# Designing a nanobody against a ubiquitin-like domain

The target is a ubiquitin-like domain-containing protein from Dictyostelia.

Target sequence: MSLYFRVKRKEQTIFLSAENTDSIQKLKNDIAIINKLQDKPSDYVRLIHNGTVLDDKKTVNSLNMKNDDVVYLVYKNDDGSYEEIAASIL

Starting nanobody sequence: DVQLQESGGGSVQAGGSLTLSCTASGLSSGDDMSGWYRQAPGKERELIATILLDKILIYKDSVQGRFIITRDNTGDNTKSTVTLQMNRLKPEDTAVYYCNTETFYGGRETWGQGTRVTVSS

All structures and binding outcomes here are computed predictions, and none has been measured in an experiment.

## CDR3 and CDR2 at the target's Lys36 and Phe15

The binder's Glu102 (numbered sequentially along the chain) sits in CDR3, where it rests against the target's Lys36 and forms a salt bridge with it. What does the mutation E102L do?

Result: Predicted affinity is lower, so the starting design remains the parent sequence, the one on which new mutations are made. The variant has no reliable binding pose. Leucine cannot pair with a positive charge, so losing the salt bridge is the likely cost.

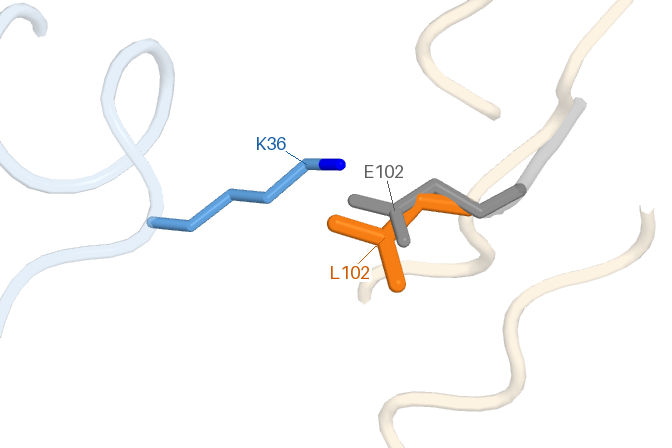
E102L beside the target's Lys36, with the old side chain in gray, the new one in orange and the target in blue. The close-ups each come from a single predicted structure, whose polar contacts are dashed; the description keeps to bonds found in a majority of the models.

In CDR2, the binder's Leu57 makes a backbone hydrogen bond with Phe15, on a strand of the target. What happens when L57Y is combined with E102A, at the binder position that pairs with the target's Lys36?

Result: The design scores far below the parent sequence, and its placement is uncertain. Alanine removes the charge and tyrosine may crowd the strand, but their effects cannot be separated.

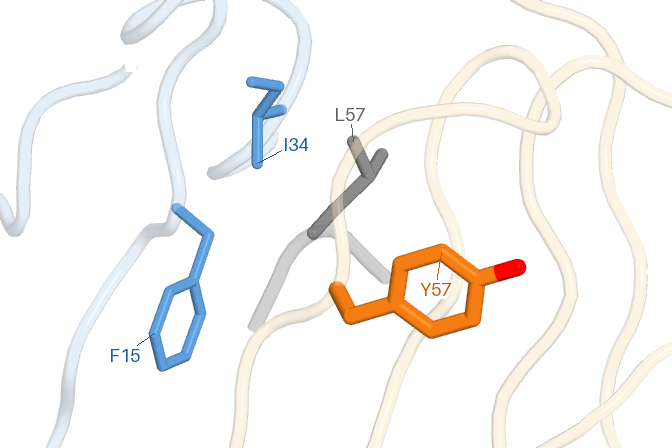
L57Y laid onto the parent's pose, with the target's Phe15 and Ile34.

How does L57I fare alone, replacing the leucine bonded to the target's Phe15 with its isomer?

Result: The modelled interaction gets weaker, and no dependable contacts emerge. Isoleucine has the same backbone groups as leucine, which suggests that side-chain shape matters here. A branch closer to the backbone may fit less comfortably.

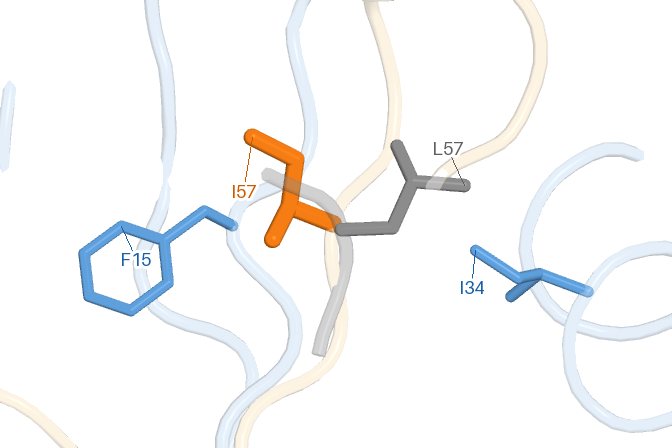
L57I near the target's Phe15 and Ile34.

What if L57H and E102F place rings at both the backbone link to the target's Phe15 and the salt bridge to its Lys36?

Result: This design is expected to be a much weaker binder, with no clear docking position. Phenylalanine cannot supply a negative charge, and histidine is more polar than leucine. Either could be responsible.

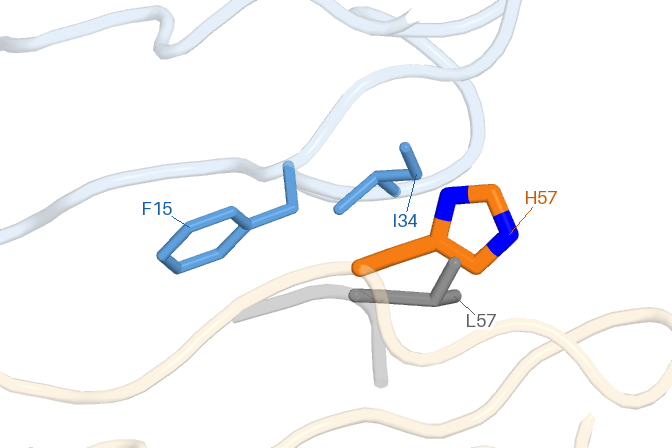
L57H with the target's Phe15 and Ile34.

## CDR2 and CDR1 along the target's strand and helix

The binder's Ile56 only grazes the target's Phe15, while neighbouring Leu57 bonds to that residue's backbone. What follows from I56T with L57E?

Result: Predicted affinity is far lower, and the pose is unresolved. Two adjacent hydrophobic side chains become polar, one of them charged, which probably suits the surroundings of the target's Phe15 poorly.

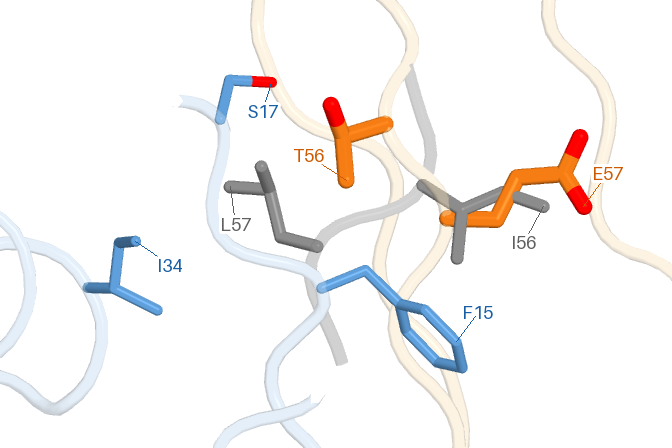
I56T and L57E laid onto the parent's pose, with the target's Phe15, Ser17 and Ile34.

Met33 in the binder's CDR1 leans on the target's Lys36. Ile58 in CDR2 nestles against Gln12 and Ile14 of the target's strand and Ile34 of its helix. How do M33W and I58F perform together?

Result: The modelled interaction gets much weaker, and the binder cannot be placed with confidence. Both replacements are bulky aromatics, and one or both may be too large for the available space.

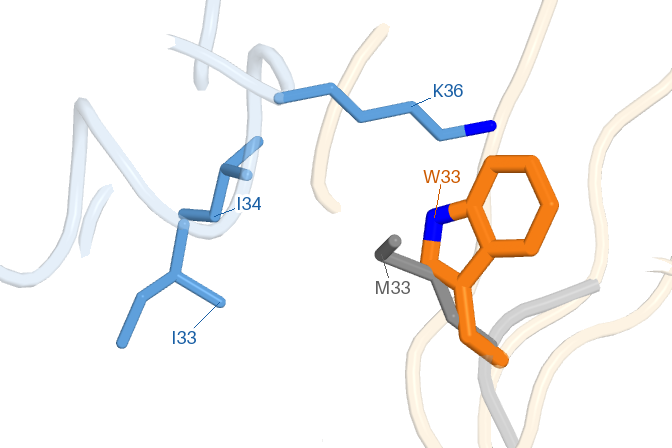
M33W laid onto the parent's pose, with the target's Ile33, Ile34 and Lys36.

The binder's Tyr59, in CDR2, forms a backbone hydrogen bond with the target's Thr13 and lies against its Phe15. What is the effect of Y59W?

Result: It scores below the parent sequence and yields no trustworthy pose. Aromatic character alone appears insufficient, so the size of tyrosine's ring or its hydroxyl may matter.

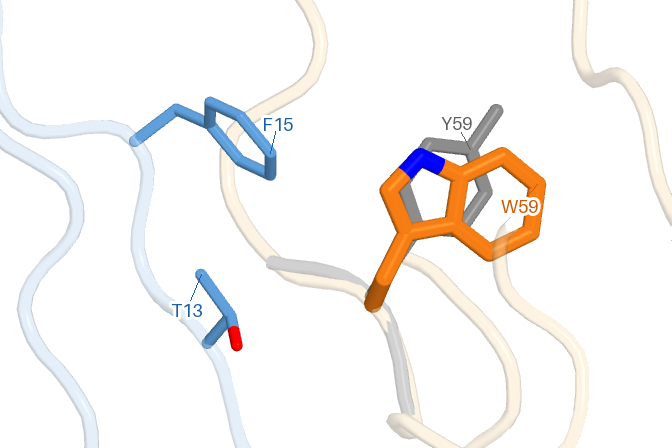
Y59W beside the target's Thr13 and Phe15.

Lys55, also in the binder's CDR2, makes only glancing contact with the target's Ser17. What does K55G do?

Result: Predicted affinity is much lower, and the binding geometry is uncertain. So faint a contact does not explain the drop. Glycine may make the loop too flexible to hold its neighbours against the target.

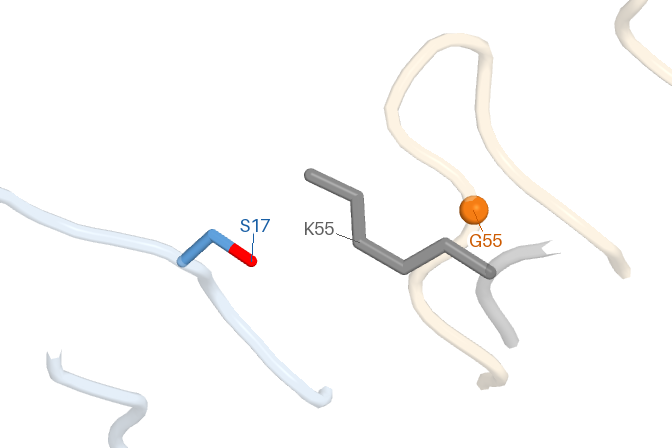
K55G laid onto the parent's pose, with the target's Ser17.

## The target's helix and neighbouring strand

In CDR3, the binder's Glu102 pairs with the target's Lys36, and the binder's Phe104 just brushes Ile33 on the target's helix. What comes of E102D with F104Y?

Result: Predicted affinity is higher, and this design becomes the parent sequence. Asp102 keeps both the packing and the salt bridge with the target's Lys36, while Tyr104 settles against the target's Ile33. Closer helix contact with the charge preserved is a plausible explanation, though neither mutation is tested alone.

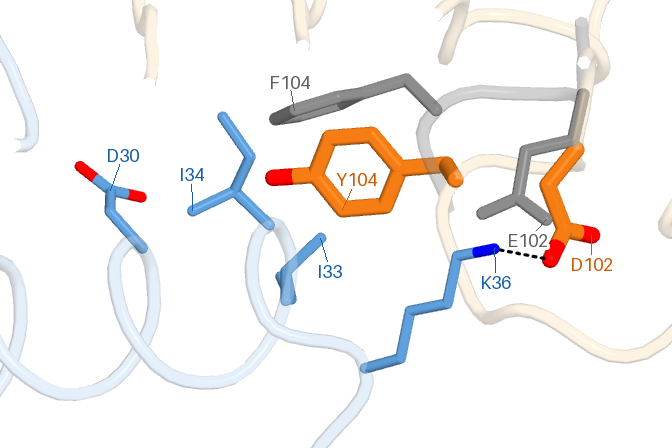
E102D and F104Y with the target's Asp30, Ile33, Ile34 and Lys36.

The binder's Tyr59 still meets the target's Thr13 and Phe15, and its Asp102 pairs with the target's Lys36. How does Y59R with D102W compare?

Result: The design scores far below the new parent sequence and has no well-defined pose. Tryptophan removes the acid, and arginine puts a charge where a ring lay against the target's Phe15. Both may contribute.

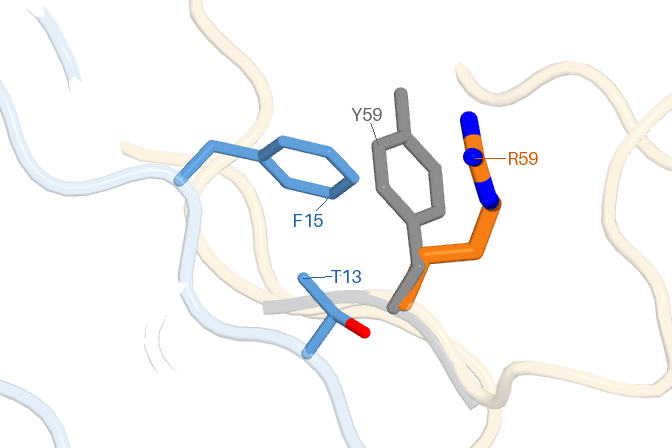
Y59R near the target's Thr13 and Phe15.

In the current parent sequence, the binder's Ile56 contacts the target's Leu16, Asp30 and Ile34. What happens when I56V shortens it by one carbon?

Result: The modelled interaction gets stronger, and I56V joins the parent sequence. Val56 now rests on the target's Phe15. The binder's Tyr104 gains contact with the target's Ile34, its Tyr105 with the target's Ile33, and its framework Asp61 with the target's Ser88. Meanwhile, the binder's Met33 leaves the target's Ile34 and Lys36, and the binder's Thr50 also leaves Ile34. The smaller side chain seems to let the nanobody shift, bringing more of CDR3 onto the helix.

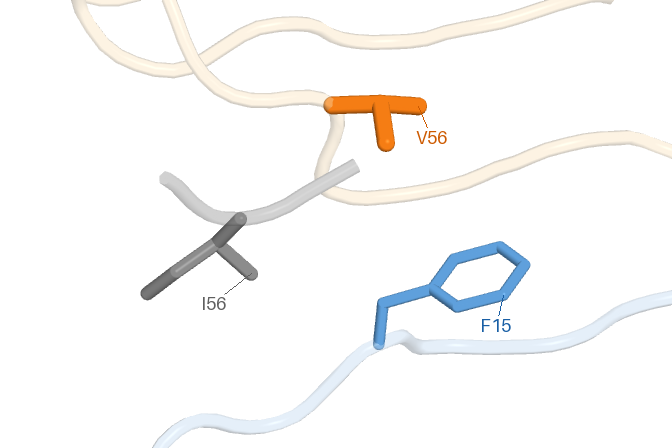
I56V with the target's Phe15, the earlier binder laid onto the new pose.

The binder's Val56 touches the target's Phe15, and Tyr105 in CDR3 touches the target's Ile33. What do V56I and Y105I do together?

Result: The design is expected to be a weaker binder and is set aside. Ile56 returns to the target's Leu16, Asp30 and Ile34, and the binder's Met33 and Thr50 regain their earlier contacts. Ile105 finds no lasting partner, and the binder's Tyr104 loses the target's Ile34. The previous shift appears largely undone, though either mutation could account for the loss.

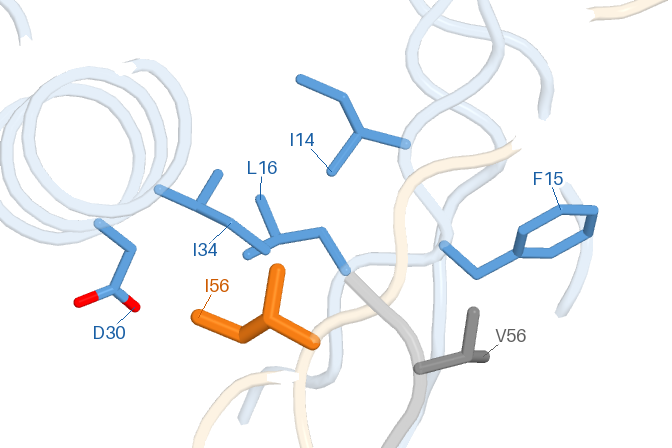
V56I with the target's Ile14, Phe15, Leu16, Asp30 and Ile34, the earlier binder laid onto the new pose.

## Charged and hydrophobic contacts of CDR3 and CDR2

Glu109 in the binder's CDR3 also forms a salt bridge with the target's Lys36. What is the effect of the shorter acid in E109D?

Result: Predicted affinity is lower. Asp109 makes no consistent contact with the target. The binder's Asp61 also loses its packing against the target's Ser88, as does the binder's Tyr104 against the target's Ile34. This position probably needs glutamate's reach as well as its charge.

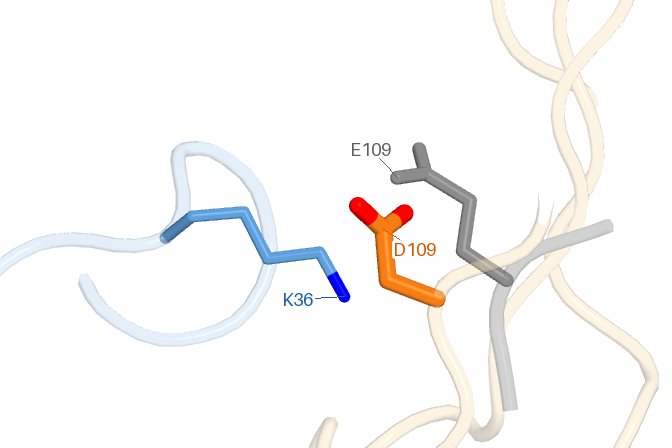
E109D with the target's Lys36.

The binder's Ile58 sits against the target's Gln12, Ile14 and Ile34, while the binder's Tyr104 covers the target's Ile33 and Ile34. How does I58M with Y104S fare?

Result: The modelled interaction gets far weaker, leaving no reliable pose. Serine is probably too small and polar to cover the helix, and flexible methionine may fit less snugly than isoleucine. Their shares of the loss are unknown.

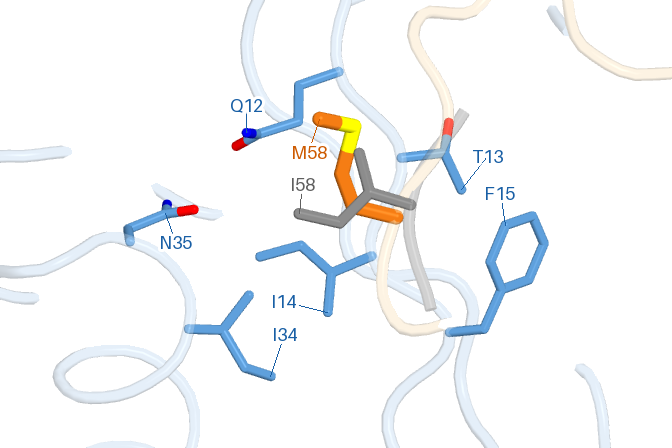
I58M among the target's Gln12, Thr13, Ile14, Phe15, Ile34 and Asn35.

The binder's Tyr105 lies against the target's Ile33. What does Y105S do by itself?

Result: It scores below the parent sequence. Ser105 has no stable contact with the target, and the binder's Tyr104 slips off the target's Ile34. As in the design carrying Y105I, the pattern suggests that this tyrosine both covers the helix and helps position its neighbour.

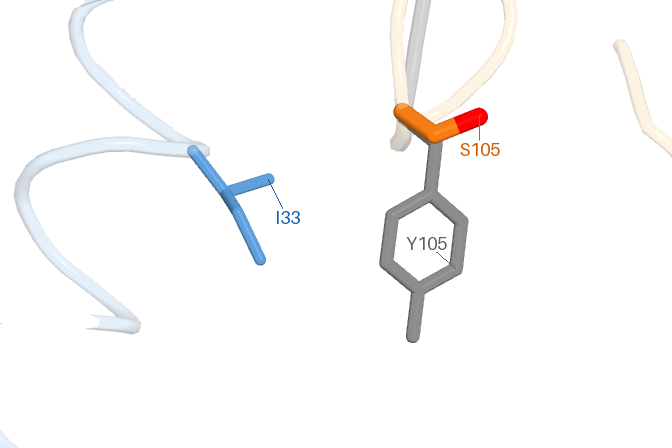
Y105S beside the target's Ile33.

What happens when Y59M replaces the binder's ring at the target's Thr13 and Phe15, and D102I replaces an acid paired with the target's Lys36?

Result: A much weaker binder is expected, and its pose is uncertain. The two effects cannot be separated, but the loss agrees with every other design that removes the binder's Tyr59 or its negative charge at position 102.

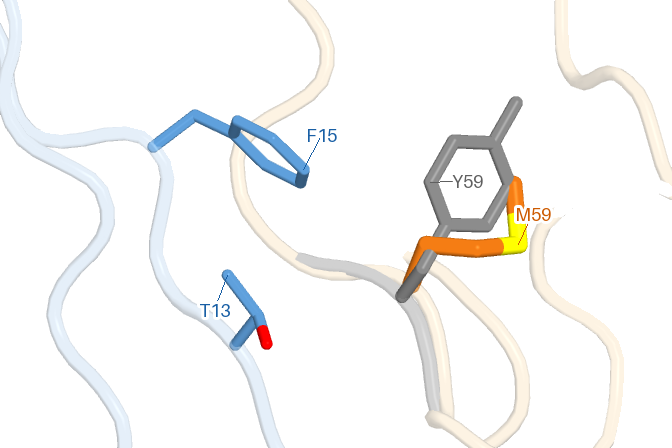
Y59M laid onto the parent's pose, with the target's Thr13 and Phe15.

## The whole interface

The best design carries I56V, E102D and F104Y. Its predicted affinity is far higher than that of the starting nanobody, and its interface is modelled with moderate confidence.

Final sequence: DVQLQESGGGSVQAGGSLTLSCTASGLSSGDDMSGWYRQAPGKERELIATILLDKVLIYKDSVQGRFIITRDNTGDNTKSTVTLQMNRLKPEDTAVYYCNTDTYYGGRETWGQGTRVTVSS

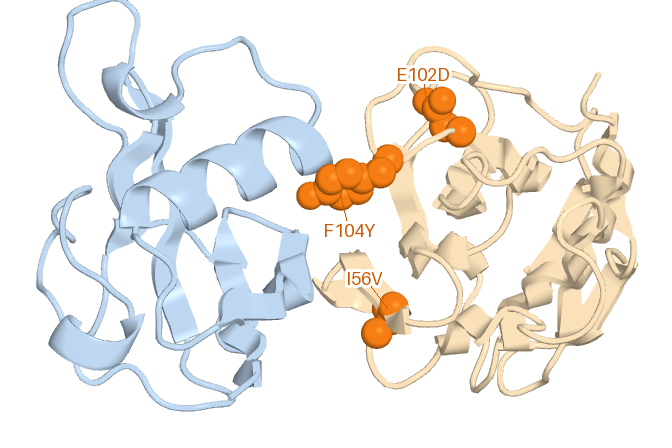
The final complex, with the target in pale blue, the binder in pale orange and the side chains changed by I56V, E102D and F104Y as orange spheres.

Along the target's strand, the predictions favor backbone pairing supported by well-fitted hydrophobic side chains. The binder's Leu57, Tyr59 and Asp61 bond to the backbones of the target's Phe15, Thr13 and Glu11, respectively, and the binder's Ile58 spans strand and helix. Among the binder residues tried, the preferred ones are valine at 56, leucine at 57, isoleucine at 58 and tyrosine at 59.

At the helix, the predictions favor tyrosines at binder positions 104 and 105, covering the target's Ile33 and Ile34. Just beyond it, they favor acids facing the target's Lys36, with aspartate at binder position 102 and the longer glutamate at 109. The preferences at 58 and 104, and for aspartate over glutamate at 102, rest only on paired mutations.

The predictions argue against removing the binder's charge at 102, shortening the acid at 109, putting glycine at 55, trading the CDR3 tyrosines for serine, or adding bulk or charge across positions 57 to 59.